# Mutating an antibody Fv against a Pseudomonas DUF1652 protein

The target is a DUF1652 domain-containing protein from Pseudomonas: MYLKPDIQRIFETAFLPSRCECVIGANDCFSLKLINPQSGDIELYLAAVPLAELSTSRSIARLVLSLREQRDLMGKMDLSMKRLA

The starting heavy (HC) and light (LC) chains, each numbered sequentially: VH: QVQLLQSGAELVRPGSSVKISCKASGYTFTENAIHWVKQRPGQGLEWIGQIIPLIDDVHYNGNFRDKATLTADKSSSTAYMHLSSLTSEDSAVYFCARGEDDDTGLAYWGQGTLVTVSA VL: DIQMTQSPASLSVSVGETVTITCRASENINNELIWYQQKQGKSPQLLVYAASNLADGVPSRFSGSGSGTQYSLKINSLQSEDFGSYYCQHKLYFPLTFGAGTKLEIK

Structure prediction before any mutation:
């Protein structure tokens, strides 16, 4: 079983160089922001995932991979919009 | 059936290194953390660390941070532990064990790998 | 780090006797306590998890108990196959740590 600090450490180290701000709220829900370290822009936001869904190494790892994919997609969309501007 | 099969015994000299393998079968290798445990002859168990192969996340016991390096090869379903700068204190049996997915602790263990460091 | 203090270090007992092994954690581990049995020359085997739950296939003569910082493993009516070493472990947070072990020997 993973404790809250271990879950936070995994996520905080999984997205470098992006800065990860992880919060576990009052309802035992996990949220995070990925922040571009140079611009300060939010690259990705994930709201309110129940900690019960992050109880295993498998579930944690699957979420990390999904968020990496979403961050990469958001980066490509931002570059495309700048070209259109 | 879950099985962890470790590489064979090693006889090595001080100052050298060794890489121990732990081949998993009977489950999806990347889904569980793999733990490593040291047991010196006639002594107790000491947790070295764990790896989550799916995301390459590693957590070390601080006593082993400069001694052990944990890796995994997902294509061969094999976890590895590299031990560096060997001394007589590193002579031990080393076990791999499957992680916490079922909340029951380390339910599946490899057979152990004896490492003997001898001048 | 959480330190696990296990006692006694060894016991010399006869078949049929009842044995109690204790494990003290340096802080509250909230029943995240595991017991392993290790027979000579073999890998550890899971015996008890969550302080009091027997793993599959473990005989009912084994029982785990305790809470907070104090835990016990009891073996009623010892059998010849019960001799070996016993280890407690916590899994509350990293690093995971074991007790020093209890060697159970035939008298």
């Amino acid at each position: 079983m993973y404790l809250k600090p271990d879950i936070q450490r995994i996520f905080e180290t999984a997205f470098l160089p992006s800065r990860c701000e992880c919060v576990i709220g009052a309802n035992d829900c996990f949220s995070l922001k990925l922040i571009n370290p140079q611009s300060g822009d939010i690259e990705l936001y994930l709201a309110a995932v129940p900690l019960a869904e992050l109880s295993t190494s498998r579930s944690i790892a699957r979420l990390v991979l999904s968020l990496r994919e979403q961050r990469d997609l958001m980066g490509k969309m931002d570059l495309s919009m700048k070209r259109l501007a | 059936q879950v099985q962890l099969l470790q590489s064979g015994a090693e006889l090595v000299r001080p100052g050298s290194s060794v890489k121990i393998s732990c081949k998993a079968s009977g489950y999806t290798f990347t889904e569980n953390a793999i733990h490593w445990v040291k047991q010196r002859p006639g002594q107790g168990l000491e947790w070295i660390g764990q790896i989550i192969p799916l995301i390459d996340d590693v957590h070390y016991n601080g006593n082993f941070r400069d001694k052990a390096t944990l890796t995994a090869d997902k294509s061969s379903s094999t976890a590895y532990m590299h031990l560096s700068s060997l001394t007589s204190e590193d002579s031990a049996v080393y076990f791999c064990a499957r992680g916490e997915d079922d909340d029951t602790g380390l339910a599946y263990w490899g057979q152990g790998t004896l490492v003997t460091v001898s001048a | 780090d959480i330190q696990m203090t296990q006692s006694p270090a060894s016991l010399s007992v006869s078949v049929g006797e009842t044995v109690t092994i204790t494990c003290r954690a340096s802080e509250n581990i909230n029943n995240e306590l595991i017991w392993y049995q290790q027979k000579q020359g073999k890998s550890p085997q899971l015996l008890v998890y969550a302080a009091s739950n027997l793993a599959d296939g473990v005989p009912s003569r084994f029982s785990g108990s305790g809470s907070g910082t104090q835990y016990s493993l009891k073996i009623n009516s010892l059998q010849s196959e019960d001799f070996g070493s016993y280890y407690c472990q916590h899994k509350l947070y990293f690093p995971l740590t074991f007790g020093a072990g209890t060697k159970l020997e035939i008298k």

Every structure here is predicted, and every verdict on binding is computed from those models rather than measured.

## The margins of the interface

The first mutant is HC V58D + HC D103M. HC V58 grazes target R9, and HC D103 hydrogen-bonds to the backbone of target M1. The pair appears to have little effect on predicted binding. The new aspartate stays peripheral and the methionine loses the M1 bond, while HC D101 picks up target T56, perhaps in compensation. The starting design remains the running best.

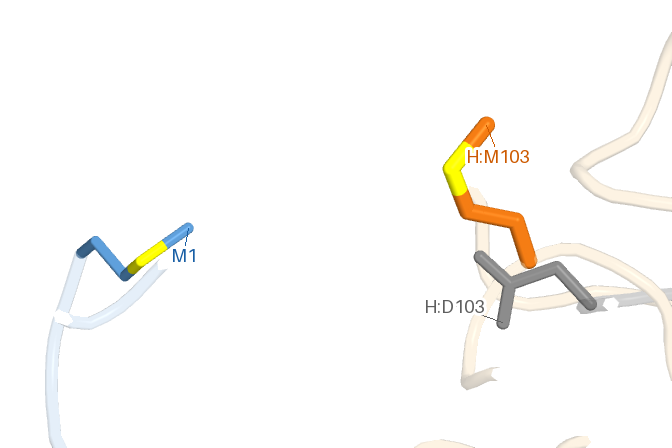
HC D103M near target M1, with the old side chain gray, the new one orange and the target blue. These views use one predicted model apiece and draw its polar contacts as dashes; the text follows the consensus of the predictions, so the two can differ.

In HC E100G + LC Y93R, the glutamate has no lasting target contact and the tyrosine rests on target L3. This binder is predicted to roughly match the running best and is not kept. The arginine still lies against L3, probably using its long aliphatic stem in place of the ring.

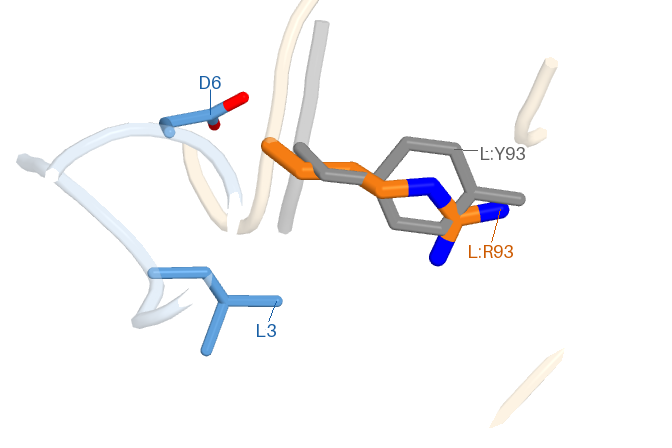
LC Y93R with target L3 and D6.

## HC loops along the S57–R68 helix

HC E31D + HC I55V shortens two side chains. HC E31 forms salt bridges with target R58 and R62, and HC I55 nestles against target A61, V64 and L65. Relative to the running best, the pair weakens the predicted association. No reliable pose emerges. Either residue may now fall short of its partners.

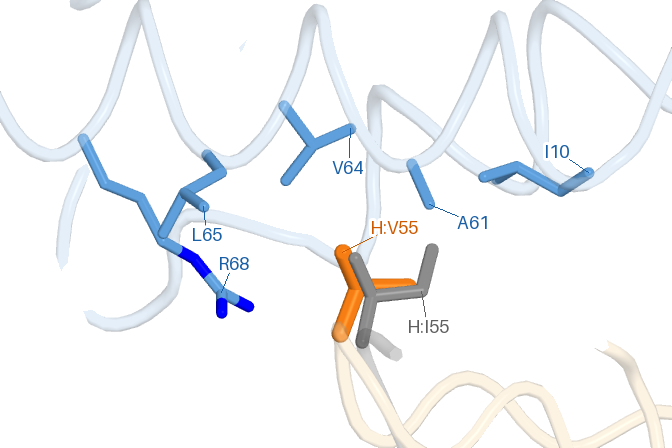
HC I55V with target I10, A61, V64, L65 and R68.

HC E31Y + HC E100F puts rings in place of the arginine-binding glutamate and the one without a steady partner. It appears to impair modelled binding. The pose is uncertain, so lost charge pairing and added bulk are both possible causes.

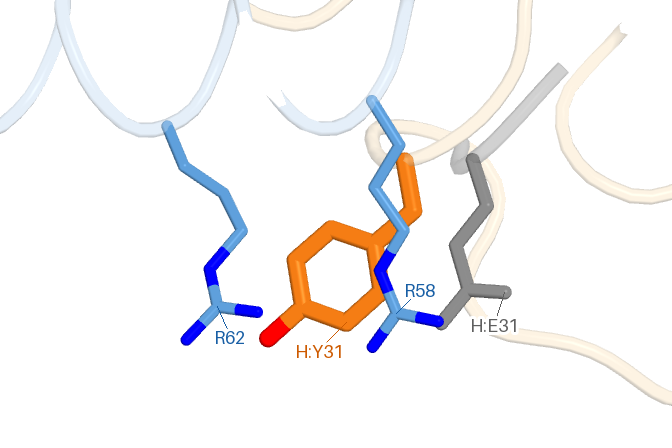
HC E31Y with target R58 and R62.

HC I55F changes only the residue on the target's A61, V64 and L65 patch. This binder is predicted to underperform the running best. The model cannot place it confidently, which suggests that being hydrophobic is not enough here and that shape matters.

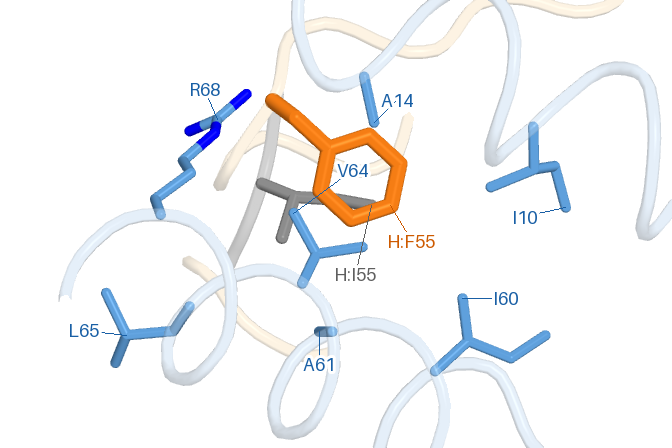
HC I55F with target residues including A61, V64 and L65.

HC L54E + HC I55F also replaces the neighboring leucine, which lies on target A61 and L65. Computed association is weaker than for the running best, with no dependable pose. A charge probably suits this greasy surface poorly, but the phenylalanine alone could explain the drop.

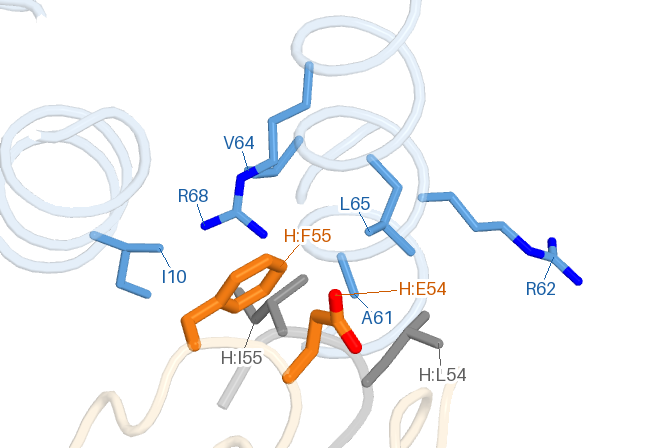
HC L54E + HC I55F with target residues including A61, R62 and L65.

HC I55W offers the same patch the largest side chain of all. It appears to impair predicted binding. Again the placement is unresolved, and an indole may be too big for the space the isoleucine fills.

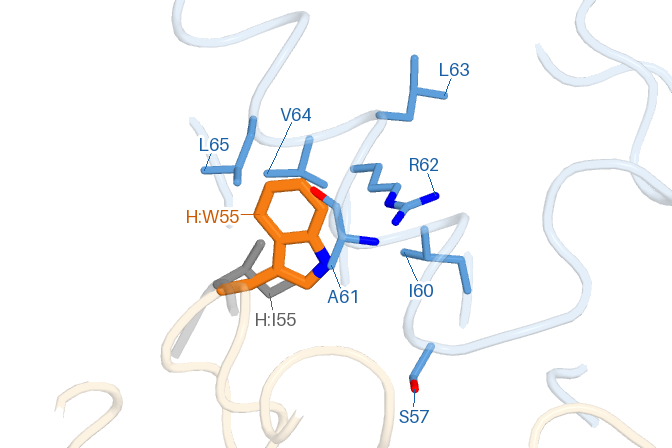
HC I55W laid onto the earlier design's pose, with target residues including A61, V64 and L65.

## Between the two target helices

Next comes HC D57N + LC L92D. HC D57 forms a salt bridge with target R9 and touches I10, while LC L92 leans on target L3. This binder is predicted to outbind the running best and takes its place. HC N57 hydrogen-bonds to target T13 and the I10 backbone, and LC D92 stays on L3. HC H59 trades its R9 bond for one to T13, and the HC I55 backbone bonds to target R68. An amide can donate hydrogen bonds where a carboxylate cannot, which may favor this arrangement, though neither mutation is tested alone.

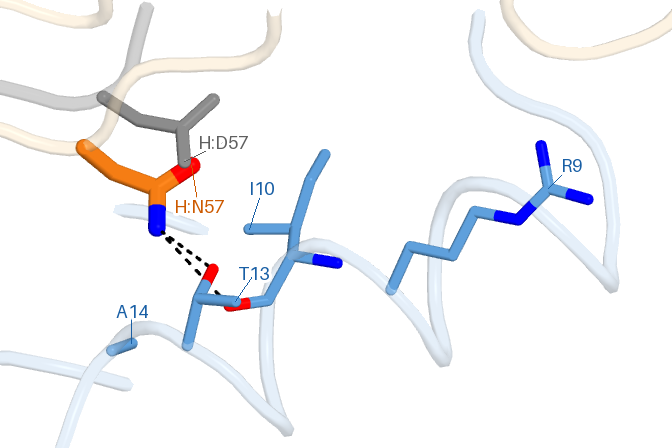
HC D57N with target R9, I10, T13 and A14.

HC L54F + HC I55F alters the two residues covering target A61, V64, L65 and now R68. Relative to the new running best, it weakens the modelled association. No trustworthy pose results, and adjacent rings plausibly crowd the helix.

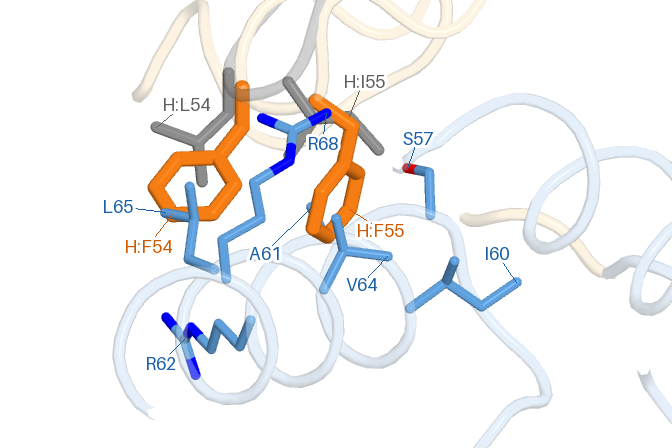
HC L54F + HC I55F laid onto the earlier design's pose, with target residues including A61, V64 and L65.

## Around R58 and the target's N-terminus

HC N32Y replaces an asparagine that only brushes target S57 and R58. It appears to improve predicted binding and joins the running best. The tyrosine lies against R58 and hydrogen-bonds to it, and LC K91 gains a salt bridge to target D6, although LC F94 loses its backbone bonds. The gain belongs to this single mutation, likely because an aromatic ring gives arginine a broad surface to rest on.

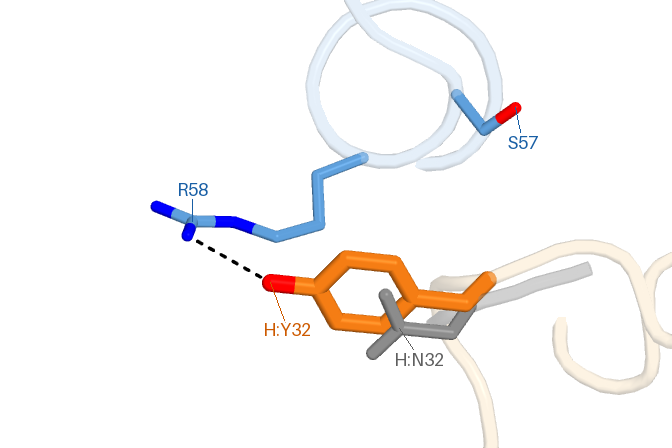
HC N32Y with target S57 and R58.

Before HC D103G + LC F94H, the aspartate has no stable contact in the current model, and the phenylalanine covers target D6, R9 and I10. This binder is expected to underperform the running best. The pose shifts, the histidine holds only D6, and HC H59 lets go of target T13. A smaller, polar ring may fill the site less well, though the glycine could also loosen its loop.

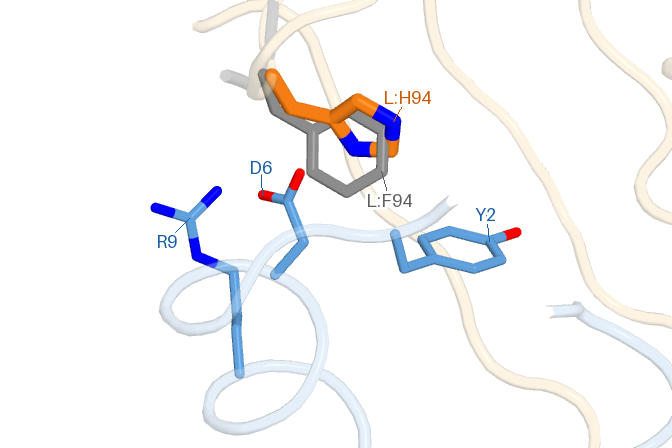
LC F94H with target Y2, D6 and R9, the old binder laid onto the new pose.

HC E31Q + LC F94E removes the charge facing target R58 and R62 and puts a charge where the ring meets target D6, R9 and I10. Predicted association falls far below the running best, and no convincing pose is found. Lost salt bridges, lost packing and repulsion from D6 could all contribute.

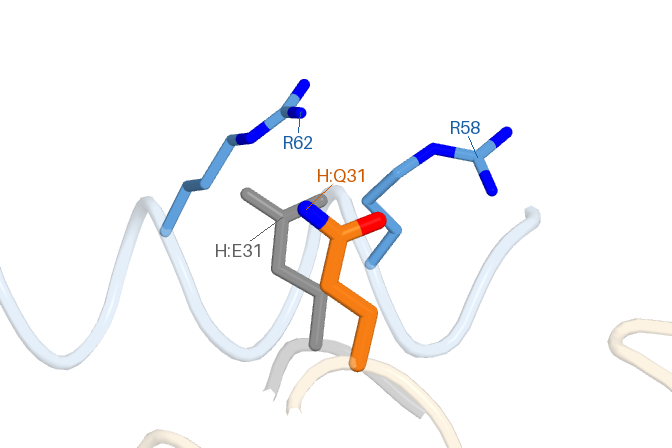
HC E31Q with target R58 and R62.

HC D102E + LC N30S changes two glancing contacts, the first with target S55 and T56 and the second with target Y2. It appears to leave computed binding about the same and is set aside. The glutamate remains marginal. The serine settles against Y2 and LC E32 bonds to it, but these additions bring no clear benefit.

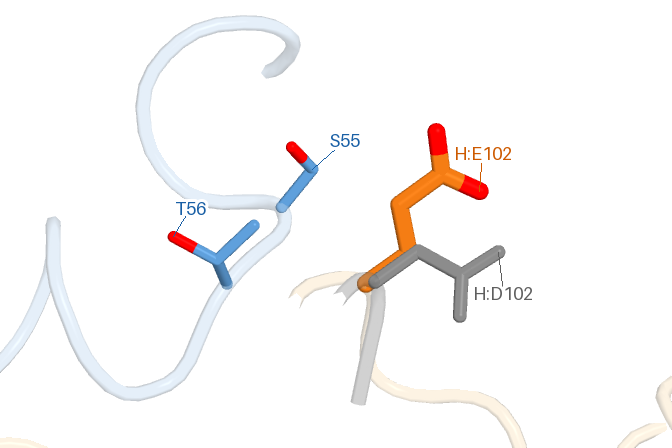
HC D102E with target S55 and T56.

## CDR-H2 and its partners across the site

In HC L54V + HC T104D, the leucine sits on target A61 and L65, and the threonine has no regular partner. This binder is predicted to outbind the running best by a wide margin, and both mutations are kept. HC D104 hydrogen-bonds to the backbone of target M1, while the valine only skims the helix. HC Q50 engages target Y2 and HC I52 meets target S57, although the HC E31 bridge to R62 and the HC Y32 bond to R58 disappear. The acid may anchor the target's N-terminus while the smaller valine lets the binder reseat, but their shares cannot be separated.

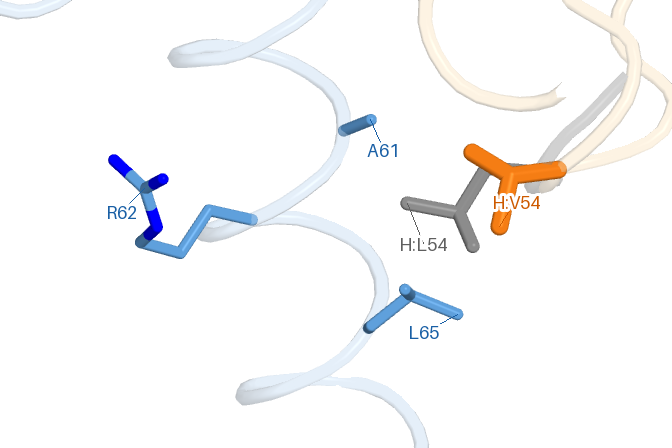
HC L54V with target A61, R62 and L65.

HC I55Y replaces the isoleucine that still contacts target A61, V64, L65 and R68. Relative to the running best, it sharply weakens the predicted association. The pose is unresolved. Even beside a smaller neighbor, this position seems unsuited to a ring.

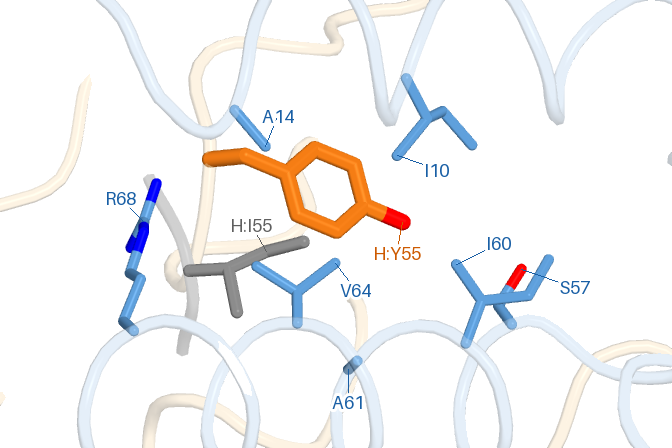
HC I55Y with target residues including A61, V64 and R68.

HC I55Y + LC K91M also removes a lysine that hydrogen-bonds to the backbone of target M1. It appears to impair modelled binding severely, with no credible pose. Methionine's side chain cannot donate that bond, but the tyrosine alone does comparable damage, so the lysine's worth stays unclear.

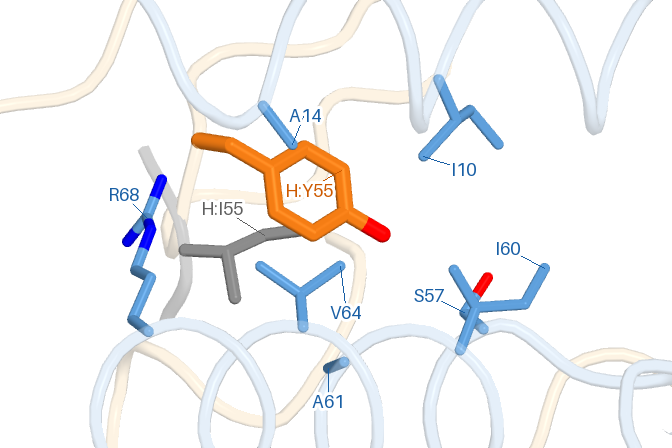
HC I55Y with target residues including I10, A61 and V64.

HC I55Y + HC G105S pairs the same helix-facing mutation with one at a glycine that has no persistent contact. This binder is predicted to fall far short of the running best. In a shifted pose, the tyrosine reaches target I10, I60, A61 and V64 but leaves L65 and R68, and HC Q50 stops packing on target Y2. The serine finds no partner. Accommodating the ring seems to pull the interface out of register.

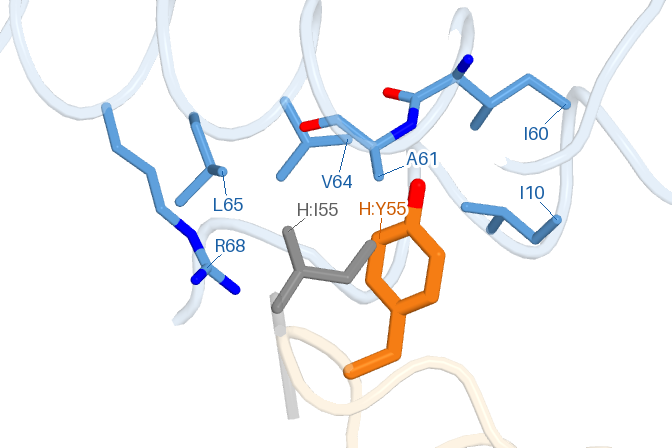
HC I55Y with target I10, I60, A61, V64, L65 and R68.

HC G105S + LC F94L combines that glycine mutation with one at the ring spanning target Y2, D6, R9 and I10. Relative to the running best, the pair weakens the computed association. The pose moves, and the leucine contacts target M1 and Y2, giving up the helix. Leucine may be too small to span this site, though the serine could contribute to the shift.

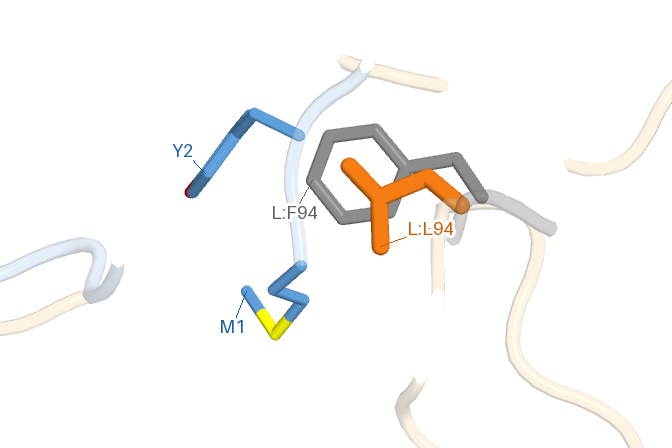
LC F94L with target M1 and Y2, the old binder laid onto the new pose.

## What this target wants

The best design carries HC N32Y + HC L54V + HC D57N + HC T104D + LC L92D. Its interface is confidently modelled, and it is predicted to bind far better than the start.

Its sequence is: VH: QVQLLQSGAELVRPGSSVKISCKASGYTFTEYAIHWVKQRPGQGLEWIGQIIPVIDNVHYNGNFRDKATLTADKSSSTAYMHLSSLTSEDSAVYFCARGEDDDDGLAYWGQGTLVTVSA VL: DIQMTQSPASLSVSVGETVTITCRASENINNELIWYQQKQGKSPQLLVYAASNLADGVPSRFSGSGSGTQYSLKINSLQSEDFGSYYCQHKDYFPLTFGAGTKLEIK

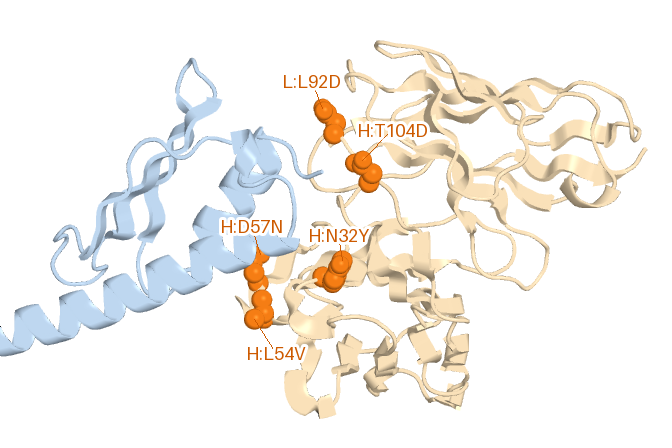
The final complex, with the target pale blue, the binder pale orange and the side chains that differ from the start as orange spheres.

The predictions favor isoleucine at HC 55, against target A61, V64, L65 and R68, with a compact valine beside it at HC 54. Around target R58, they favor an aromatic HC Y32 and acidic neighbors at HC E31 and HC D103. On the other helix, HC N57 and HC H59 offer polar groups to target T13, while LC F94 spreads a hydrophobic ring across Y2, D6, R9 and I10. The target's N-terminal end takes hydrogen bonds from HC D104 and LC K91 at M1, and from HC Q50 at Y2.

The clearest thing to avoid is an aromatic at HC 55. Replacing HC E31 or LC F94 also lowers predicted binding in every mutant tried, though always alongside another mutation. The models favor keeping those anchors and building contacts from underused positions nearby.